# Fitting an antibody Fv to the acidic tail of a Trm112 family protein

An acidic chain end poses an awkward problem for a binder. Its carboxylates and exposed backbone are well solvated, so burying them calls for polar partners to replace the water, while the hydrophobic side chains among them need nonpolar cover. The target here, a Trm112 family protein from Gammaproteobacteria, presents this mixture along its C-terminal stretch and a nearby loop.

Target sequence: MGLFDFLLSDDARKDAVAVEIDLEAGVLERCDVCRAVFDRGHDDRLPAADALAHELFDRNDPRVALFRGDRDELLRRLRSAREPIPYNCICEDAG

Starting Fv: VH: QVHLVQSGSELKKPGASVKVSCKASGYTPNIKFYKWVRQAPGQGLEWMGWIPIDTRNPAYAQGFTGRFVFSLDTSVDTAFLEISSLKTEDTGIYYCATVRELERDRDSGYYDVEFVWGRGTLVTVSS VL: QSVLTQPPSASGTPGQSVNISCSGSSSNIGGNYVYWYQQLPGTAPKLLIYRDNIRPSGVPDRFSGSKSDTSASLAISGLRSEDEADYYCATFDRSQKIGLFGGGTKLTVL

Predicted starting complex, target first:
Amino acid sequence: MGLFDFLLSDDARKDAVAVEIDLEAGVLERCDVCRAVFDRGHDDRLPAADALAHELFDRNDPRVALFRGDRDELLRRLRSAREPIPYNCICEDAG
Amino acid sequence: QVHLVQSGSELKKPGASVKVSCKASGYTPNIKFYKWVRQAPGQGLEWMGWIPIDTRNPAYAQGFTGRFVFSLDTSVDTAFLEISSLKTEDTGIYYCATVRELERDRDSGYYDVEFVWGRGTLVTVSS
Amino acid sequence: QSVLTQPPSASGTPGQSVNISCSGSSSNIGGNYVYWYQQLPGTAPKLLIYRDNIRPSGVPDRFSGSKSDTSASLAISGLRSEDEADYYCATFDRSQKIGLFGGGTKLTVL
Repeated sequence: MGLFDFLLSDDARKDAVAVEIDLEAGVLERCDVCRAVFDRGHDDRLPAADALAHELFDRNDPRVALFRGDRDELLRRLRSAREPIPYNCICEDAG
Repeated sequence: QVHLVQSGSELKKPGASVKVSCKASGYTPNIKFYKWVRQAPGQGLEWMGWIPIDTRNPAYAQGFTGRFVFSLDTSVDTAFLEISSLKTEDTGIYYCATVRELERDRDSGYYDVEFVWGRGTLVTVSS
Repeated sequence: QSVLTQPPSASGTPGQSVNISCSGSSSNIGGNYVYWYQQLPGTAPKLLIYRDNIRPSGVPDRFSGSKSDTSASLAISGLRSEDEADYYCATFDRSQKIGLFGGGTKLTVL
């Protein structure tokens, strides 16, 4: 974790924005016990994530400035940034 | 791959304290927590609580919130269970267990895990 | 409170099938992975099933796990005398923020 902090590329920062939007929209979840981000397959929430992304661009929100107006790139990352995210939090492995 | 080595059996009198160790050895990267499980003689398994490594903030099941303390020494990959003011009903086998993440790949949406249990530490409390 | 409910005993004859139930709630089984453990007399528990229905390497495919709503089941087909053991379900409970074990089921193979 700490070893890779100095390797933050534009890709890593763009993925972080996509994950934040997916969390806000309910595509991704954050455990309130262990704080891990995990993906339960809430694909039905993707339209809400897309809508939030458009809204952020429409208001020139600083979070999306890195995309330089490329909405399609953010929309793609709302899907692709999920790929390395585990299906469960560590609490569920504690049983 | 990873092994949990627990400290040896303890014979104690009521009112004493005991500290059980649980050392992770072998390939230990990505261990996520230690949990503790008690089994009294002839009884079932009791989930006592756990300590996540990232937060170091232990949580205890009901009935284990007073005299039981979990701690970590991550410099030697070791978890500890300390029981104070021992009672005869504390007699039992104390297991530690952990999980290690095996496959962390940004290209896959899923990972696998390795579950490991210690062999247990018998604590006998007898006057 | 915090108890997963299992029948205290189960039995079968060699070659038959048996199911061991585990009942919980929406805060535990209903939202979290279920684990099953086998404990032979005098030994440490052995993981049979993790994440509801996955067998670790070395566990025969005659052991299987399933879950529906707030209940889980361990199925054992082709019973053998070596299956005589205690069986425990386990899961995490998000309301209590701790893990839970069932009370255990003693399986007898006649």

All structures and binding effects described here are computed rather than measured. Numbering runs sequentially along each chain and follows no antibody scheme. Binder residues are labelled VH or VL, and unlabelled residues belong to the target.

At the start, VH Lys35, VH Trp47 and VL Tyr37 hydrogen-bond to the backbone of the target's terminal Ala94–Gly95 segment. VL Arg51 pairs with Asp93, and VL Arg94 with Glu92. VH Trp50 and VL Phe92 together cover Val33, Ile90, Cys91 and Ala94. Each round applies script-chosen edits to the parent sequence, the best design so far, and is judged against it.

## Round 1

With VH F33M/Y110H and VL R51N, predicted affinity is lower. In the parent sequence, VH Phe33 rests against Asp93 and Ala94, VH Tyr110 meets Tyr87, and VL Arg51 forms a salt bridge with Asp93. The variant cannot be placed reliably, so a cost from altered packing and lost charge is only an inference.

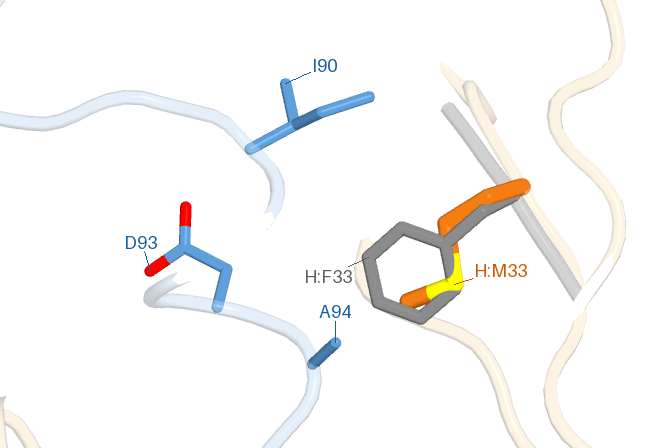
VH F33M is shown near Ile90, Asp93 and Ala94, with the old side chain gray, the new one orange and target residues blue. The close-ups each come from a single predicted structure, whose polar contacts are dashed; the text goes by what most predictions agree on, which may be fewer bonds.

## Round 2

VL Y33R/R51T/F92I is predicted to destabilize the complex greatly. It removes the VL Tyr33 ring beside Glu92, the charge paired with Asp93, and the VL Phe92 ring over Val33, Cys91 and Ala94. The new contacts are uncertain, but losing so much light-chain support together plausibly loosens the hold on the tail.

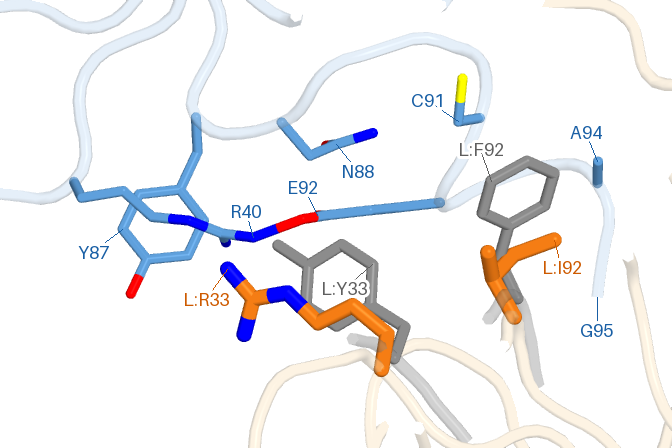
VL Y33R/F92I is shown with target residues including Asn88, Cys91, Glu92 and Ala94.

## Round 3

VH R106H/D107N leaves predicted binding essentially unchanged. VH Arg106 only grazes Glu83, while VH Asp107 and both replacements make no lasting target contact. There appears to be little here to lose, and the parent sequence stays.

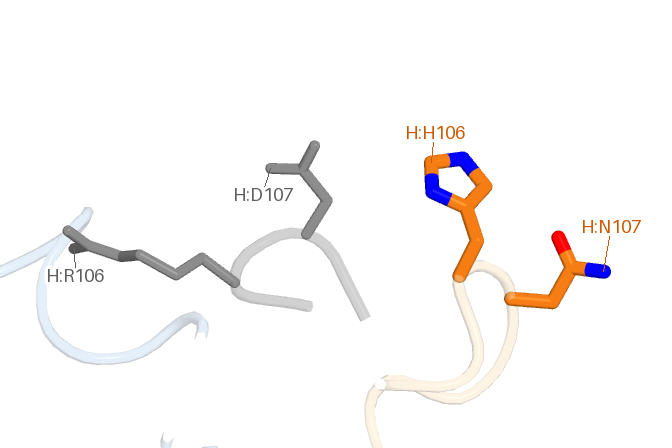
VH R106H/D107N is shown with no target residue close enough to draw.

## Round 4

After VH F33V/G109R and VL A90V, predicted affinity is about the same. Where VH Gly109 only brushes the target, arginine forms a salt bridge with Asp39, hydrogen-bonds to the backbone of Arg82, Glu83 and Ile85, and engages Tyr87. VL Val90 reaches Ala94 as well as Gly95.

However, VH Val33 gives up the ring's contacts with Asp93 and Ala94, and the pose shifts. CDR-H2 gains contacts with target Val33, while VH Trp47 loses its bond to Ala94 and VH Trp50 leaves Ile90 and Ala94. Gains and losses seem to cancel, and the edits are not kept.

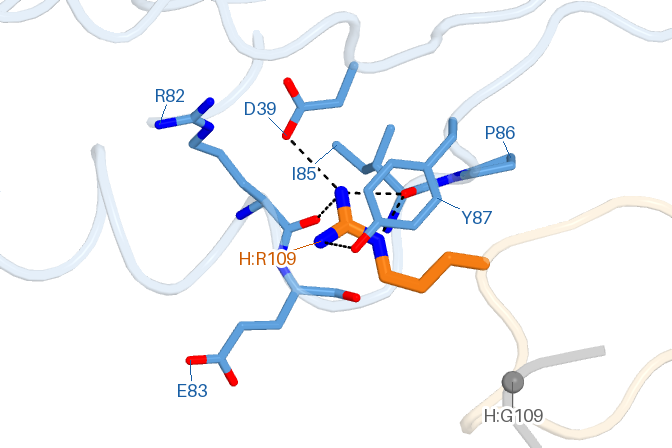
VH G109R is shown with target Asp39, Arg82, Glu83, Ile85, Pro86 and Tyr87.

## Round 5

VH K35E/G109S/Y110K/Y111I reduces predicted binding. Glutamate cannot donate the hydrogen bonds that VH Lys35 gives to Ala94 and Gly95, and it may repel the acidic tail. The replaced tyrosines also contact the target from Pro86 to Asn88. With no dependable structure for the variant, these possible costs cannot be separated.

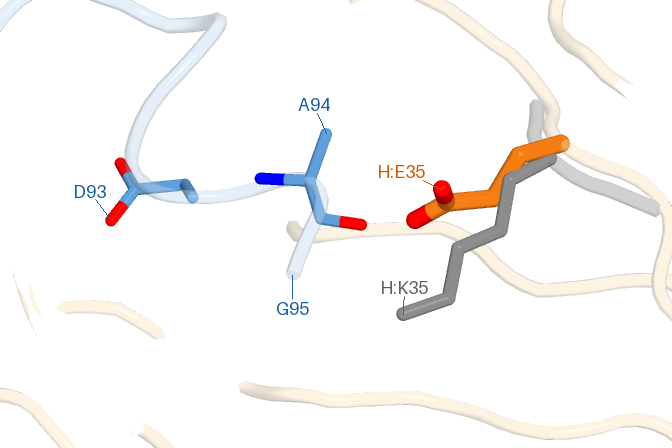
VH K35E is shown beside target Asp93, Ala94 and Gly95.

## Round 6

Pairing VH K35A with VL Y33W makes predicted affinity much lower. Alanine removes the amine that holds the terminal backbone, and tryptophan puts a larger ring where tyrosine meets Glu92. No clear binding mode emerges, and either lost hydrogen bonding or crowding could be responsible.

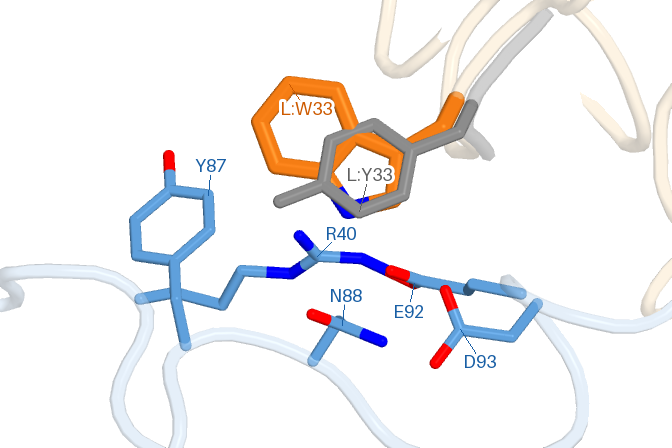
VL Y33W is shown among target Arg40, Tyr87, Asn88, Glu92 and Asp93.

## Round 7

VH K35S/W50I/Y111H is predicted to destabilize the complex severely. Serine is probably too short to replace lysine at the terminus, and isoleucine lacks the broad face that VH Trp50 lays over Ile90, Cys91 and Ala94. The bond from VH Tyr111 to the Asn88 backbone is also at risk, although the variant's geometry remains unresolved.

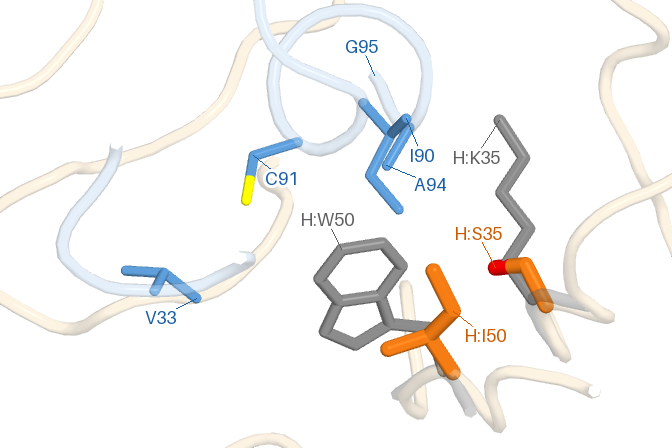
VH K35S/W50I is shown with target Val33, Ile90, Cys91, Ala94 and Gly95.

## Round 8

With VH P52I/F115K and VL R51N, predicted binding is roughly unchanged. VL Asn51 trades the Asp93 salt bridge for a hydrogen bond to Asn88. VH Lys115 bonds to the Asp93 backbone in place of the ring's packing, and VH Ile52 meets Ile90 more lightly than proline does.

Elsewhere, VH Arg104 and VH Arg106 gain bonds to the target backbone, while VL Phe92 loses Ala94. New polar contacts may compensate for the missing salt bridge. The parent sequence is retained.

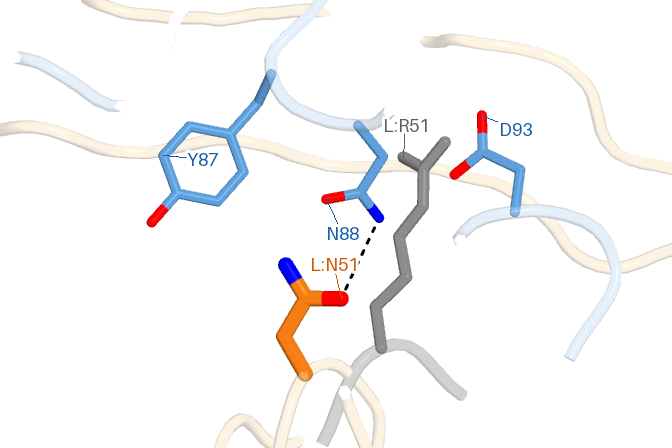
VL R51N is shown near target Tyr87, Asn88 and Asp93.

## Round 9

Combining VH F33L with VL Y35W/T91N lowers predicted affinity. VL Tyr35 bonds to the Glu92 backbone and lies against Asp93 and Gly95, whereas VL Thr91 only skims Gly95. Tryptophan may be too bulky here, and leucine may cover Asp93 and Ala94 less well than VH Phe33. The modelled arrangement is too uncertain to confirm either idea.

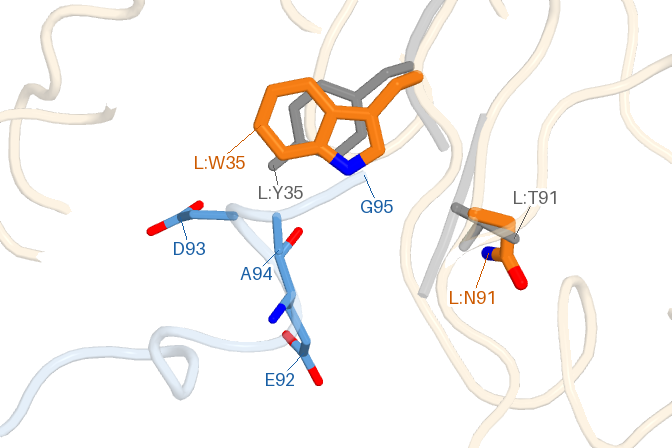
VL Y35W/T91N is shown along the target from Glu92 to Gly95.

## Round 10

Combining VH K32V with VL Y35N raises predicted affinity. VH Val32 keeps the contact with Ile90, offering that hydrocarbon side chain an uncharged partner. VL Asn35 loses tyrosine's bond to Glu92 and makes only faint contact with Asp93 and Gly95, while VH Val113 now settles against Asp93.

A better nonpolar match or more room for the tail could explain the gain, but neither edit is tested alone. Both enter the parent sequence.

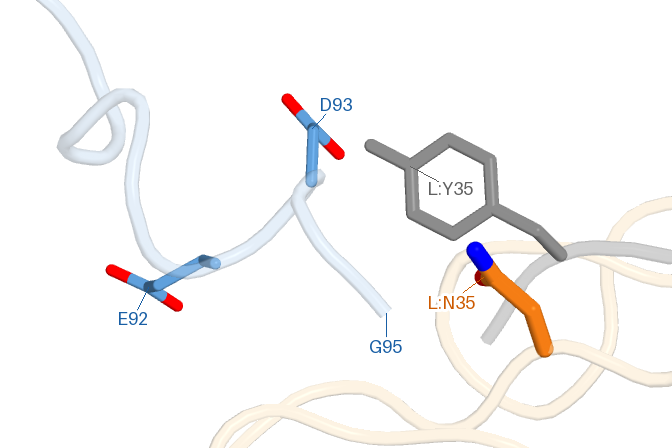
VL Y35N is shown beside target Glu92, Asp93 and Gly95.

## Round 11

Under VH Y111L and VL A90Q/R94N/K97V, predicted binding is sharply reduced. Leucine's side chain cannot reproduce tyrosine's hydrogen bonding to Asn88, and VL Asn94 has no charge to pair with Glu92. Glutamine may crowd Gly95 where VL Ala90 fits, and VL Val97 may fall short of target Val33. These remain inferences, because the variant has no trustworthy placement.

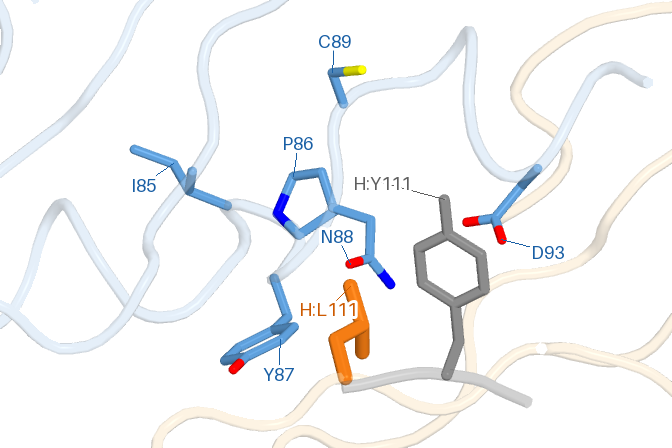
VH Y111L is shown with target Ile85 through Cys89 and Asp93.

## Round 12

VH E101L/Y111S with VL I98V is predicted to stabilize the complex. VH Ser111 stays against Pro86 but bonds to the Tyr87 backbone instead of Asn88. VH residue 101 moves its glancing contact from Ile90 to Pro86, and VL residue 98 has no steady partner in either form.

VH Trp47, VH Trp50 and VH Thr55 gain packing with Ala94, Cys34 and Arg35 respectively, while some packing on Ile90 and Asp93 disappears. A small hydroxyl side chain and one fewer acid may let CDR-H3 fit the target better. All three edits are carried forward.

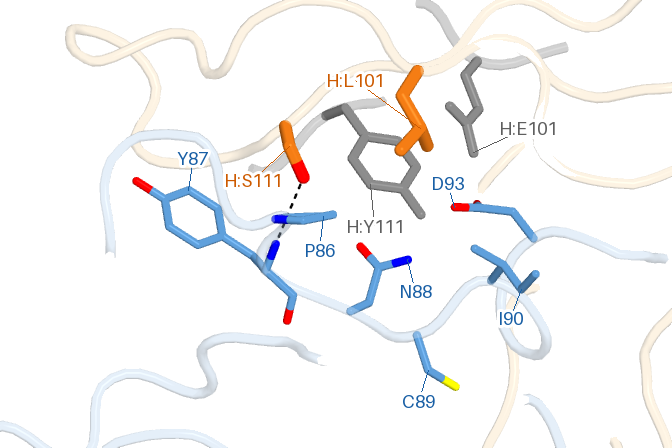
VH E101L/Y111S is shown with target Pro86 through Ile90 and Asp93.

## Round 13

With VH R104F and VL N35D/A90W/F92Y, predicted affinity is far lower. In the current parent sequence, VH Arg104 pairs with Asp39 and hydrogen-bonds to Tyr87 and the backbone of Arg82, Glu83 and Ile85. A phenyl ring can supply none of these bonds.

The VL edits also put negative charge and bulk near Gly95 and add a hydroxyl to the ring covering target Val33 and Cys91. Any of these might contribute, and the new contacts cannot be assigned.

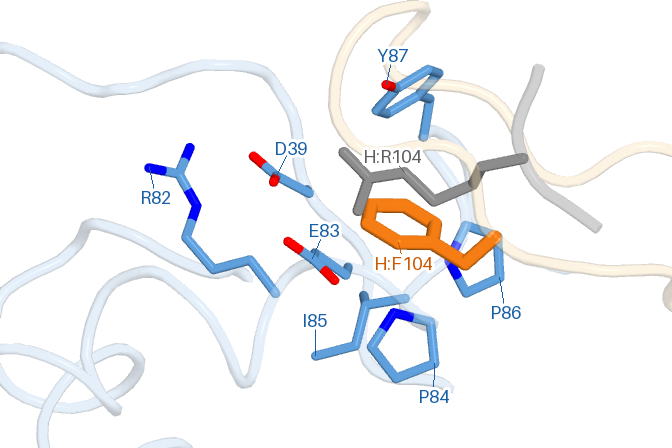
VH R104F is shown with target Asp39 and Arg82 through Tyr87.

## Round 14

VH F33R/L101V/R104V/V113H strongly reduces predicted binding. The polar network of VH Arg104 again loses its donor, and polar side chains replace the nonpolar ones against Ala94 and Asp93. VH Leu101 has only a marginal contact with Pro86 to lose. No reliable complex is obtained, but the arginine is a suspect shared with the previous round.

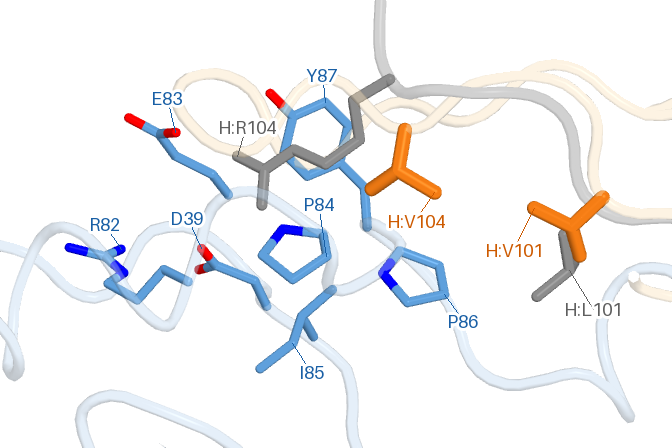
VH L101V/R104V is shown near target Asp39 and Arg82 through Tyr87.

## Round 15

VH T55V/F115V with VL T91V is predicted to destabilize the complex. VH Val55 keeps only a trace of threonine's contact with Arg35, and VH Val115 loses phenylalanine's contact with Asp93. VL residue 91 still just skims Gly95, while the salt bridge from VL Arg94 to Glu92 disappears. Several modest losses probably add up.

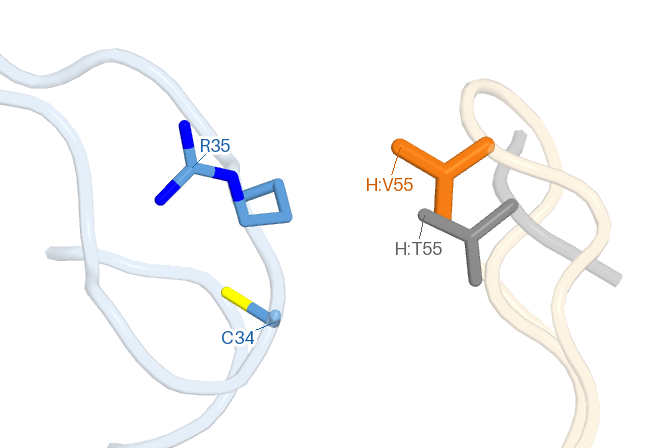
VH T55V is shown beside target Cys34 and Arg35.

## Round 16

After VH D54A and VL R51K, predicted affinity is much lower. VL Lys51 retains a positive charge but only brushes Asn88 and Asp93, without arginine's salt bridge. VH Ala54 loses a faint contact with Cys34. Hydrogen bonds from VH Arg104 to Tyr87 and between the VL Tyr33 and Glu92 backbones also vanish, suggesting a disturbance beyond the edited sites.

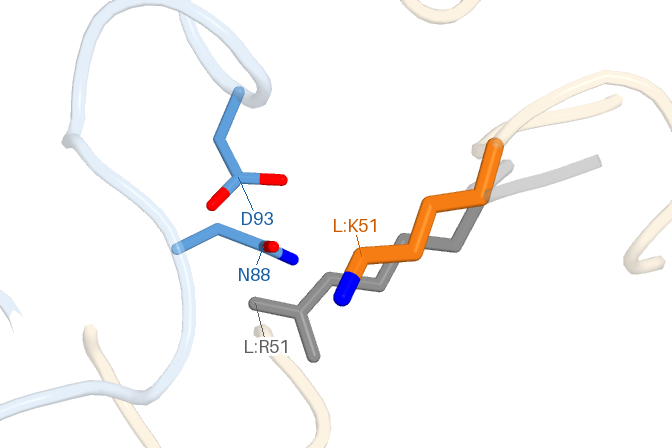
VL R51K is shown with target Asn88 and Asp93.

## Round 17

After VH N57E/E103G/D112V and VL R51K, predicted binding is improved. This time VL Lys51 keeps the Asp93 salt bridge and adds a hydrogen bond to Asn88, which VL Tyr33 now also contacts. VH Trp50 leaves Cys34, VH Val113 leaves Asp93, and VL Arg94 loses Glu92.

None of the edited VH positions contacts the target steadily before or after, so direct contacts do not explain why lysine behaves differently here. A less acidic or reshaped CDR-H3 is one possibility. All four edits join the parent sequence.

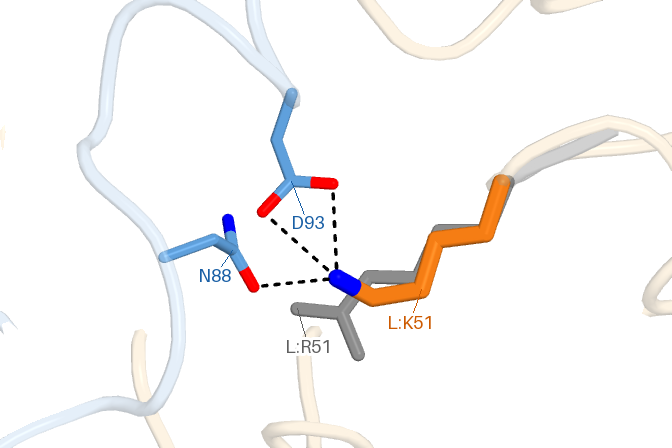
VL R51K is shown next to target Asn88 and Asp93.

## The resulting design

Round 17 gives the best design overall, carrying VH K32V/N57E/E101L/E103G/Y111S/D112V and VL Y35N/R51K/I98V. Its predicted affinity is far higher than that of the starting Fv, although confidence in the modelled interface is moderate.

Final Fv: VH: QVHLVQSGSELKKPGASVKVSCKASGYTPNIVFYKWVRQAPGQGLEWMGWIPIDTREPAYAQGFTGRFVFSLDTSVDTAFLEISSLKTEDTGIYYCATVRLLGRDRDSGYSVVEFVWGRGTLVTVSS VL: QSVLTQPPSASGTPGQSVNISCSGSSSNIGGNYVNWYQQLPGTAPKLLIYKDNIRPSGVPDRFSGSKSDTSASLAISGLRSEDEADYYCATFDRSQKVGLFGGGTKLTVL

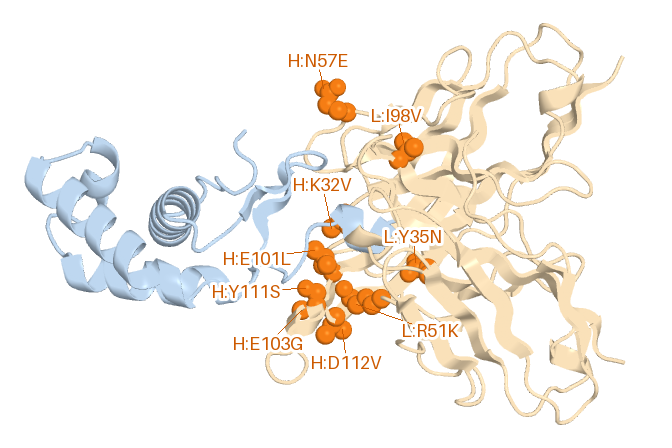
The final complex is shown with the target pale blue, the binder pale orange and side chains that differ from the start as orange spheres.

## What this target wants from a binder

Because every round changes several residues, these preferences are inferred from combinations. At the target's terminus, the predictions favor hydrogen-bond donors: VH Lys35, VH Trp47 and VL Tyr37. Around them they favor aromatic cover from VH Phe33, VH Trp50, VL Tyr33 and VL Phe92, with nonpolar VH Val32 against Ile90 and compact side chains at VL positions 35 and 90.

The target's acids are best met by well-placed positive charges. An arginine at VH 104 serves both Asp39 and the nearby backbone. VL 51 can use arginine or lysine, provided its surroundings let it pair with Asp93, whereas the Glu92 salt bridge appears dispensable. At VH 111, the favored residue is serine, bonded to the Tyr87 backbone.

The predictions disfavor combinations that remove VH Lys35 or VH Arg104, strip the rings from VH Trp50 or VL Phe92, or put large or acidic side chains beside Gly95. They favor a binder that leaves room for the tail, satisfies its backbone and brings positive charge within reach of Asp39 and Asp93.